# Mutating a minibinder against a Sphingomonas deserti DUF551 protein

The target is a DUF551 domain-containing protein from Sphingomonas deserti.

Target sequence: MEQSWRPIDDHPLPEGPLLIVSEGRCCIAVLVGGTGPEGAWQVFMDPYTDALYAWPTHWLPLPDLPDQG

Starting binder: PLQIPDPALRARVESLVRIARKAAGVIAAFDSERSRRALFDQSVKLLGFIMSLIDDPADRERVLSQFPDFRREYERRVRARRARQ

Co-folded model of the target and the binder:
């Protein structure tokens, strides 16, 4: 409830899975990227299906699991 | 099919080409111009990354010919960079 969605330009993005808002929907995603001669690139993909998400507007880190040590 | 001799490199390049193909297929369907522009920019950079992994000009052309819109902008950026030294 108290977490605020961060704009997608708000860095650093997590290296692992994250929550994104893509086309108005909350999705779990992973970043795929690299750095080449034209610059750093990244895209957001569904970790289960490899579908490519529309460029997100916002993100949140995944919350920790509840009641875990 | 790419003629890259190293099978690990070939598989990596083919995987990256699949991502670029997915991007090309979905950009027009995005709701916002900002979202379309953002993914287009990332895809041009991805194409440059793919080109940096391929030595053989025939393989480069096989990839570039699949992405005419990304290719146009990629080549423009390469020319601009070379003009600056």
């Amino acid at each position: 409830m108290e977490q605020s969605w961060r704009p997608i330009d708000d860095h650093p993005l997590p290296e692992g899975p994250l929550l994104i808002v893509s086309e108005g929907r909350c999705c779990i995603a992973v970043l795929v990227g690299g750095t080449g001669p034209e610059g750093a690139w990244q895209v957001f993909m569904d970790p289960y299906t490899d579908a490519l998400y529309a460029w997100p507007t916002h993100w949140l880190p995944l919350p920790d699991l509840p009641d875990q040590g | 099919p790419l003629q890259i001799p190293d099978p690990a490199l070939r598989a990596r390049v083919e995987s990256l080409v699949r991502i670029a193909r997915k991007a090309a297929g979905v950009i027009a369907a995005f709701d916002s111009e900002r979202s379309r522009r953002a993914l287009f920019d990332q895809s041009v950079k991805l194409l440059g990354f793919i080109m940096s992994l391929i030595d053989d000009p025939a393989d480069r052309e096989r990839v570039l010919s699949q992405f005419p819109d990304f290719r146009r902008e990629y080549e423009r950026r390469v020319r601009a960079r070379r003009a600056r030294q």

Every structure and effect described here comes from a computational prediction of the complex, with nothing measured in the lab.

## 1. K45->A

In the K45->A mutant, predicted recognition of the target is intact, and the starting design remains the current lead. Binder K45, in helix 2, lies against target E38, G39 and W41, while alanine reaches only W41. The lysine's charge and extra reach appear to add little.

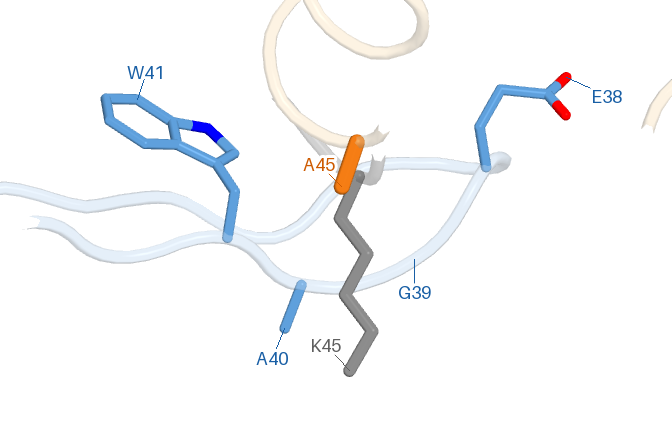
K45->A, with the old side chain in gray, the new one in orange, and target E38, G39, A40 and W41 in blue. Here and below, any dashes link polar atoms that lie close in one sampled model; only those that persist from model to model count as bonds in the text.

## 2. K22->E

K22->E leaves the design a roughly equal binder in the prediction, and it is not kept. In helix 1, glutamate retains the lysine's contact with target L52 but cannot donate its hydrogen bond to the backbone of target D50. Elsewhere, binder F30 meets target Y53, and binder D31 forms a backbone hydrogen bond with target E23. Either these compensate or the lost bond matters little.

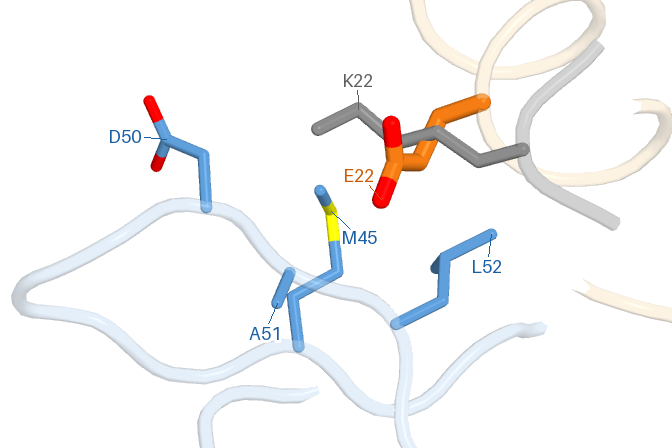
K22->E beside target M45, D50, A51 and L52.

## 3. L46->V

The L46->V mutation compromises predicted affinity for the target. Both side chains touch target W41 from helix 2, and binder K45 even gains a hydrogen bond to the backbone of target A40, so the contacts alone don't explain the drop. Valine is shorter, beta-branched and less at home in a helix, so it may fit the indole less snugly.

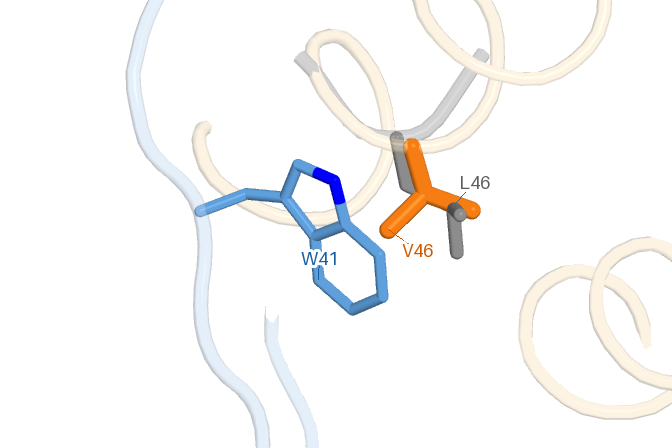
L46->V next to target W41.

## 4. Q42->Y + R81->H

With Q42->Y + R81->H introduced, computed affinity falls sharply, and the binder can no longer be placed reliably. In the current lead, binder Q42 in helix 2 hydrogen bonds to the backbone of the target's own Q42 and rests against target W55. Binder R81, in helix 4, forms a salt bridge with target E38. Tyrosine is much bulkier than glutamine, and histidine is shorter than arginine and mostly neutral, so either could be responsible.

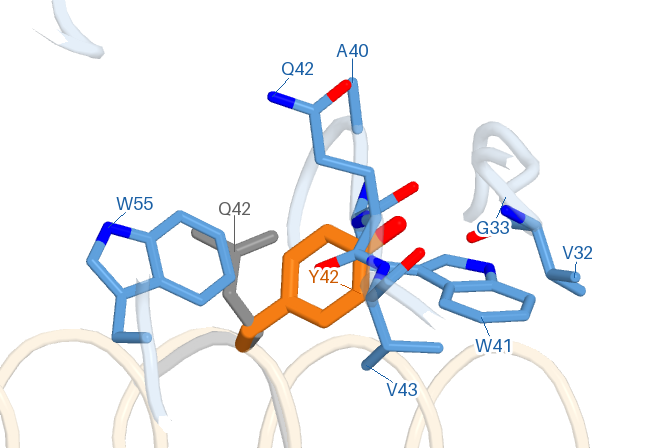
Q42->Y, with the mutant laid onto the earlier design's pose, near target W41, Q42, V43 and W55.

## 5. R77->K

For R77->K, the model expects binding to hold, and the current lead is unchanged. This helix 4 position only grazes target E38 with either residue. The swap preserves the positive charge at the rim of the site, where there seems to be little to disturb.

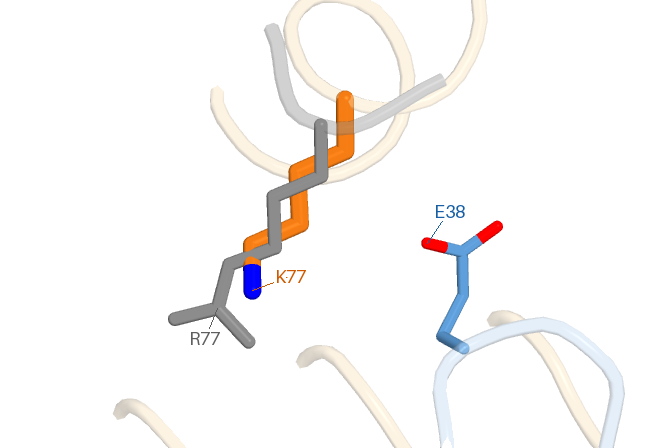
R77->K near target E38.

## 6. L46->Y

In the L46->Y mutant, modelled recognition of the target is far poorer. Leucine sits against target W41, but with tyrosine no dependable binding mode emerges. A likely reading is that a long, rigid ring with a polar tip cannot use the space that leucine fills.

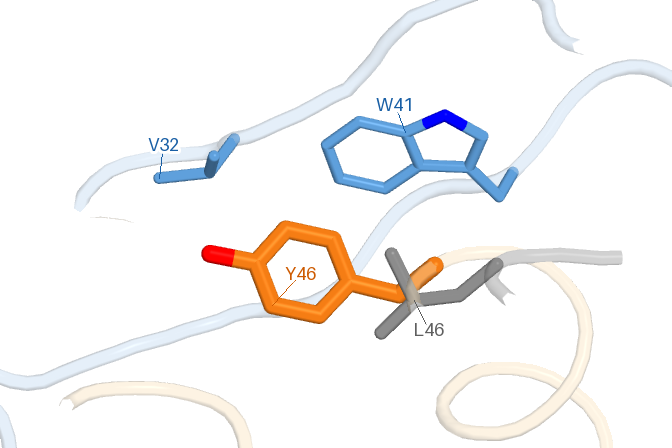
L46->Y with target V32 and W41.

## 7. K45->R + F49->I

K45->R + F49->I leaves the design a weaker predicted binder. Arginine trades the lysine's packing for a hydrogen bond to the backbone of target A40. One turn along helix 2, isoleucine keeps the phenylalanine's contact with target W41 but touches target G36 instead of T35.

The changes spread: binder I19 moves from target M45 to W41, binder V26 and F30 pick up target L52 and Y53 respectively, and binder Y74 loses target E38. Removing an aromatic ring beside target W41 is a plausible cost, though neither mutation is tested alone.

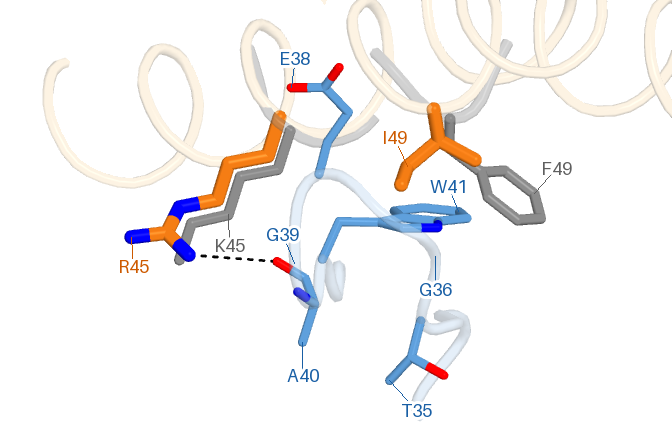
K45->R + F49->I among target T35, G36, E38, A40 and W41.

## 8. Q42->L

The Q42->L mutation severely compromises predicted affinity, leaving the binder's placement uncertain. Leucine is close to glutamine in size and could in principle lie against target W55, but it has no amide to bond with the backbone of target Q42. This single mutation suggests that the polar interaction matters, perhaps because covering a backbone group without giving it a partner is costly.

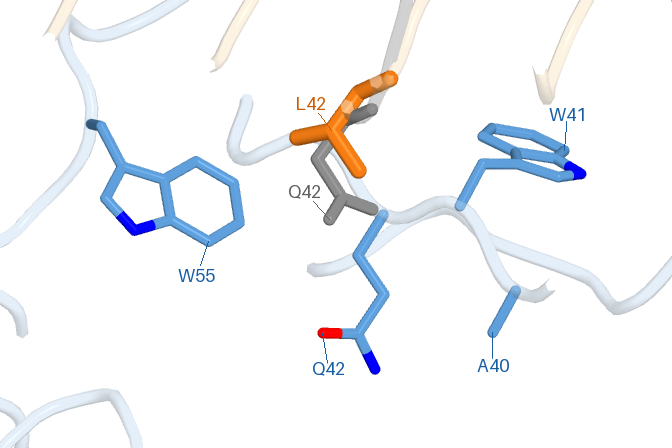
Q42->L facing target A40, W41, Q42 and W55.

## 9. V78->K

With V78->K introduced, computed affinity holds steady, and the mutation is not carried forward. Valine and lysine both just brush target E38 from helix 4, so the added charge finds no salt bridge. Binder F30 gains contact with target Y53, without evident benefit.

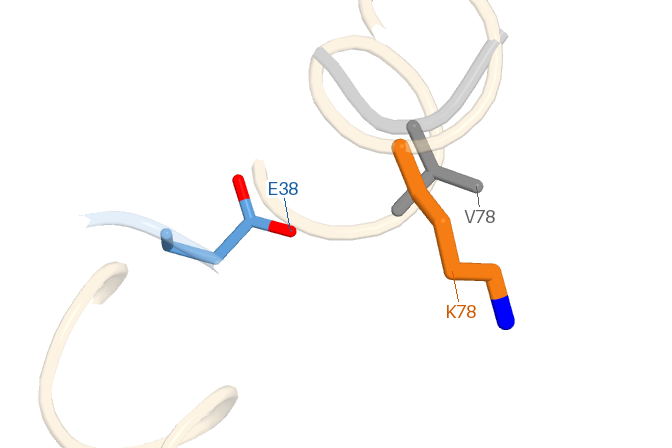
V78->K near target E38.

## 10. L46->K

For L46->K, the model expects binding to fall steeply, and it finds no convincing arrangement of the complex. The mutation puts a charged group where leucine offers target W41 a purely hydrocarbon surface. The cost of pulling that charge out of water probably adds to the loss of leucine's shape.

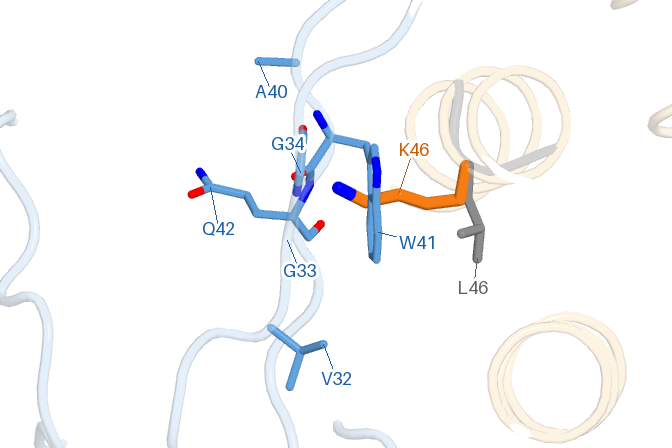
L46->K, with the mutant laid onto the earlier design's pose, near target V32, G33, G34 and W41.

## 11. L46->W + S52->I

In the L46->W + S52->I mutant, predicted recognition is far poorer, with no trustworthy structure to inspect. In the current lead, these helix 2 positions touch target W41 and P37 respectively. An oversized tryptophan would fit the pattern of the other replacements for binder L46, but a contribution from S52->I cannot be excluded.

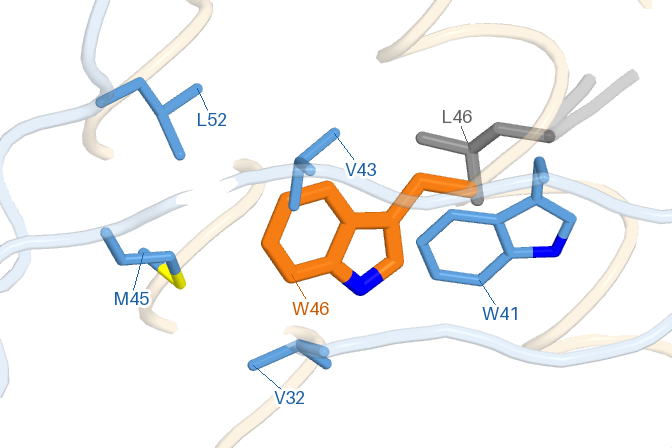
L46->W with target V32, W41, V43, M45 and L52.

## 12. D31->R + G48->W

D31->R + G48->W leaves the design about as good a binder in the model, so neither is kept. Binder D31, in a loop, has no consistent partner, whereas arginine there makes a backbone hydrogen bond with target E23. In helix 2, tryptophan covers target P37 and E38, which glycine hardly reaches.

Binder F30 and F49 add contacts with target Y53 and G36 respectively, and binder R81 bonds to the backbone of target P37, while binder Y74 loses target E38. Covering more of this glycine-rich target loop does not necessarily improve predicted binding.

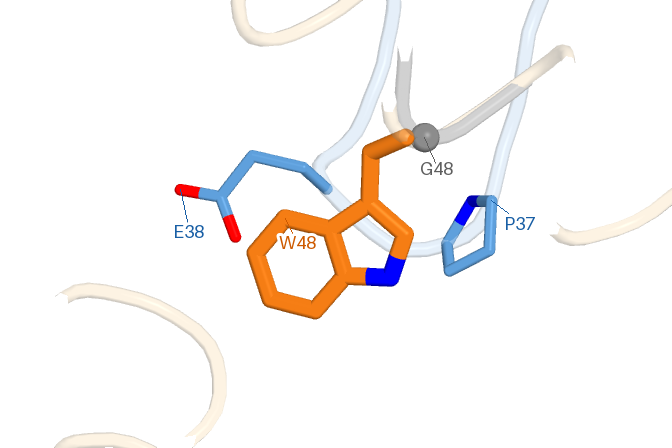
G48->W beside target P37 and E38.

## 13. L39->K

The L39->K mutation badly compromises modelled affinity, and the docking becomes unreliable. Binder L39, in helix 2, only skims target V43, L52 and W55, so its contacts make it look dispensable. Those neighbours are all hydrophobic, however, and a charge is probably hard to accommodate among them.

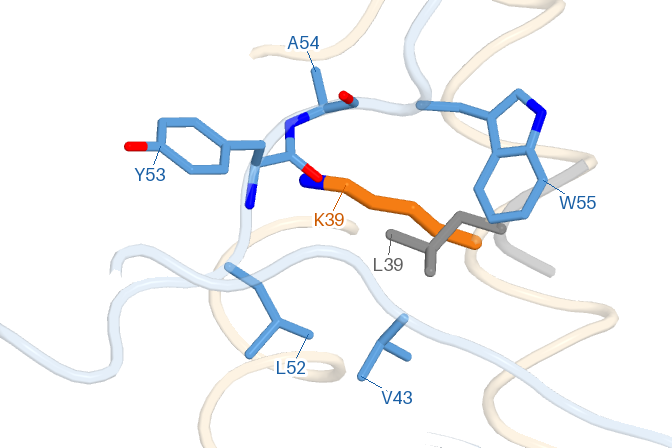
L39->K near target V43, L52 and W55.

## 14. F49->W

With F49->W introduced, predicted affinity falls. The larger ring still meets target W41, but it loses target T35 and lies against target G34 and G36. Isoleucine in mutant 7 also loses that threonine, which suggests that phenylalanine matches the surface between target T35 and W41 better than either alternative.

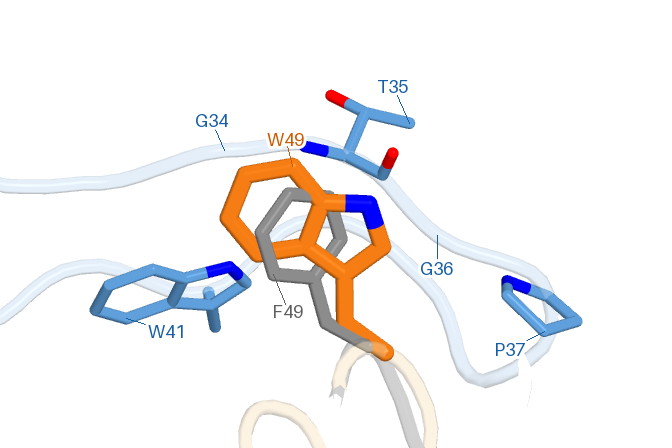
F49->W among target G34, T35, G36 and W41.

## 15. L39->W + K45->L

For L39->W + K45->L, the model expects binding to hold, and the starting design stays the current lead. Tryptophan settles against target V43, L52 and W55, where leucine makes only glancing contact, and hydrogen bonds to the backbone of target Y53. Binder L45 keeps the lysine's contacts with target E38, G39 and W41. Binder V26 and F30 also reach target L52, and the latter adds target Y53.

Set beside mutant 13, this suggests that binder position 39 accepts bulk more readily than charge. The contacts don't explain why the added packing brings no net gain.

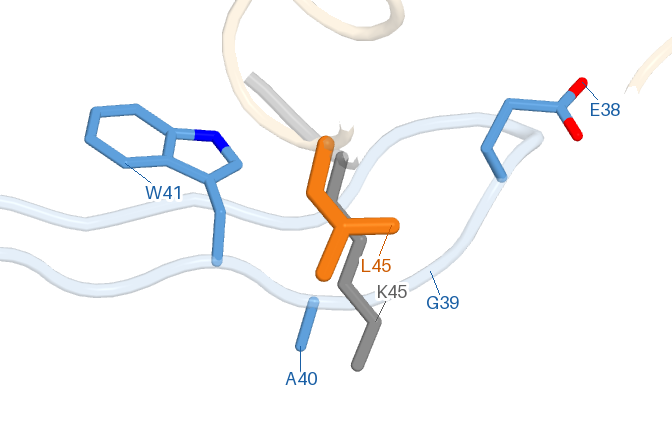
K45->L alongside target E38, G39, A40 and W41.

## 16. I19->A + F30->L

In the I19->A + F30->L mutant, computed recognition of the target is far poorer. Binder I19, in helix 1, presses against target M45, while alanine loses that contact and merely brushes target L52. In the binder's loop, leucine keeps the phenylalanine's contact with target A54, and binder V26 gains target L52. Uncovering the methionine is the most visible loss, but both mutations remove hydrophobic bulk and their effects can't be separated.

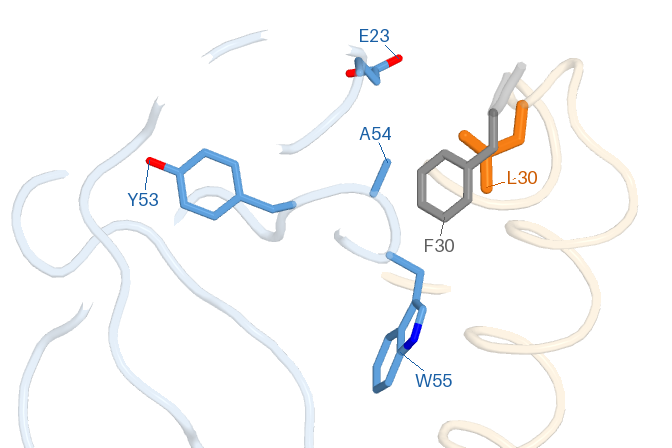
F30->L near target E23, Y53, A54 and W55.

## 17. A38->M

A38->M leaves the design a stronger predicted binder, and this mutant becomes the current lead. Both residues contact target W55 from helix 2, but the long, flexible methionine can presumably cover more of the indole. Meanwhile, binder K22 exchanges its hydrogen bond to the backbone of target D50 for simple packing against that residue.

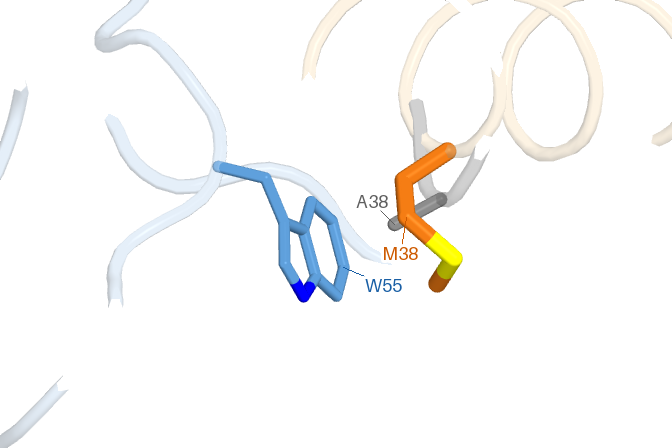
A38->M next to target W55.

## 18. Q42->N + K45->R

Added to A38->M, the Q42->N + K45->R mutations boost predicted affinity, and both join the current lead. Asparagine preserves the hydrogen bond to the backbone of target Q42 and the contact with target W55, and now also nestles against target Q42. Arginine keeps the lysine's contacts with target E38 and W41 and adds a hydrogen bond to the backbone of target A40.

The shorter amide may draw helix 2 closer to this target strand while arginine secures it further along. The credit belongs to the pair, especially as arginine makes the same bond in mutant 7, which fares worse.

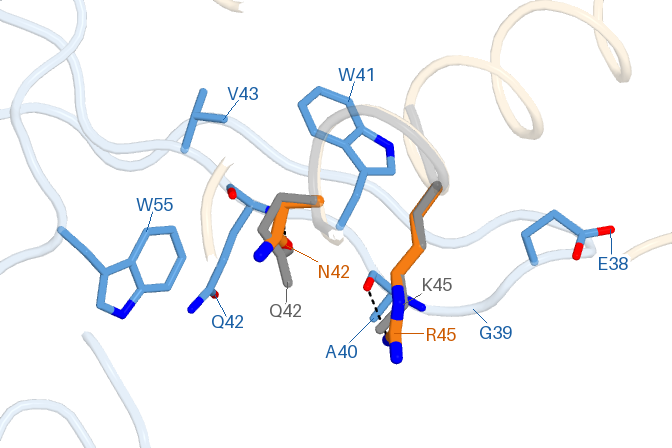
Q42->N + K45->R with target E38, A40, W41, Q42 and W55.

## 19. M38->W

With M38->W introduced, modelled affinity falls relative to the current lead, so methionine stays. Tryptophan reaches target V43 and F44 as well as W55, and binder D31, R34 and S35 gain contacts with target E23, W55 and A54 respectively. However, binder N42 loses its packing against target Q42 and W55, and binder K22 loses target M45. The large ring seems to win its contacts at the expense of the close fit one turn away.

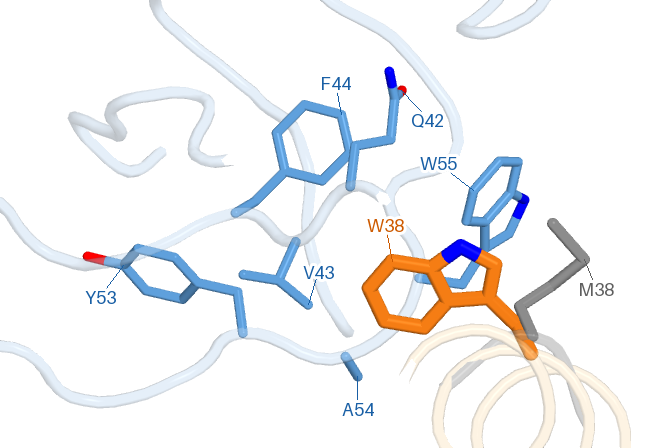
M38->W among target Q42, V43, F44 and W55.

## The final design and what the target wants

The best design carries A38->M + Q42->N + K45->R. It is predicted to bind far better than the starting design, and its interface is modelled with confidence.

Final binder: PLQIPDPALRARVESLVRIARKAAGVIAAFDSERSRRMLFDNSVRLLGFIMSLIDDPADRERVLSQFPDFRREYERRVRARRARQ

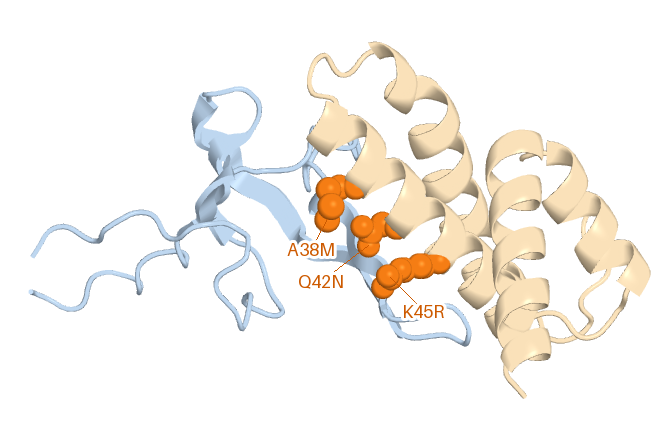
The whole final complex, with the target in pale blue, the binder in pale orange, and the side chains from A38->M + Q42->N + K45->R as orange spheres.

The predictions favor a binder whose helix 2 fits closely against target W41 and W55. Target W41 is best served by leucine at binder position 46 and phenylalanine at 49. Against target W55, methionine at binder position 38 does better than either alanine or tryptophan. Between these hydrophobic contacts, the target's strand backbone appears to want an amide at binder position 42, and the best combination tried has binder N42 and R45 bonding to target Q42 and A40.

Around that core, the predictions support keeping binder position 39 hydrophobic and retaining binder I19 and F30, tested only together, over target M45, Y53 and A54. The final model also has binder L16 against target W41, binder R34 in a salt bridge with target D9, binder S35 bonded to the backbone of target W55, and binder S52, Y74 and R81 along target P37 and E38, though none of these is tested individually.

The changes to avoid in the binder are lysine at 39 or 46, loss of the amide at 42, a different size or shape at 46 or 49, and too much bulk at 38. The mutations tried at binder positions 22, 31, 48, 77 and 78 make little difference to predicted binding, even when they add contacts.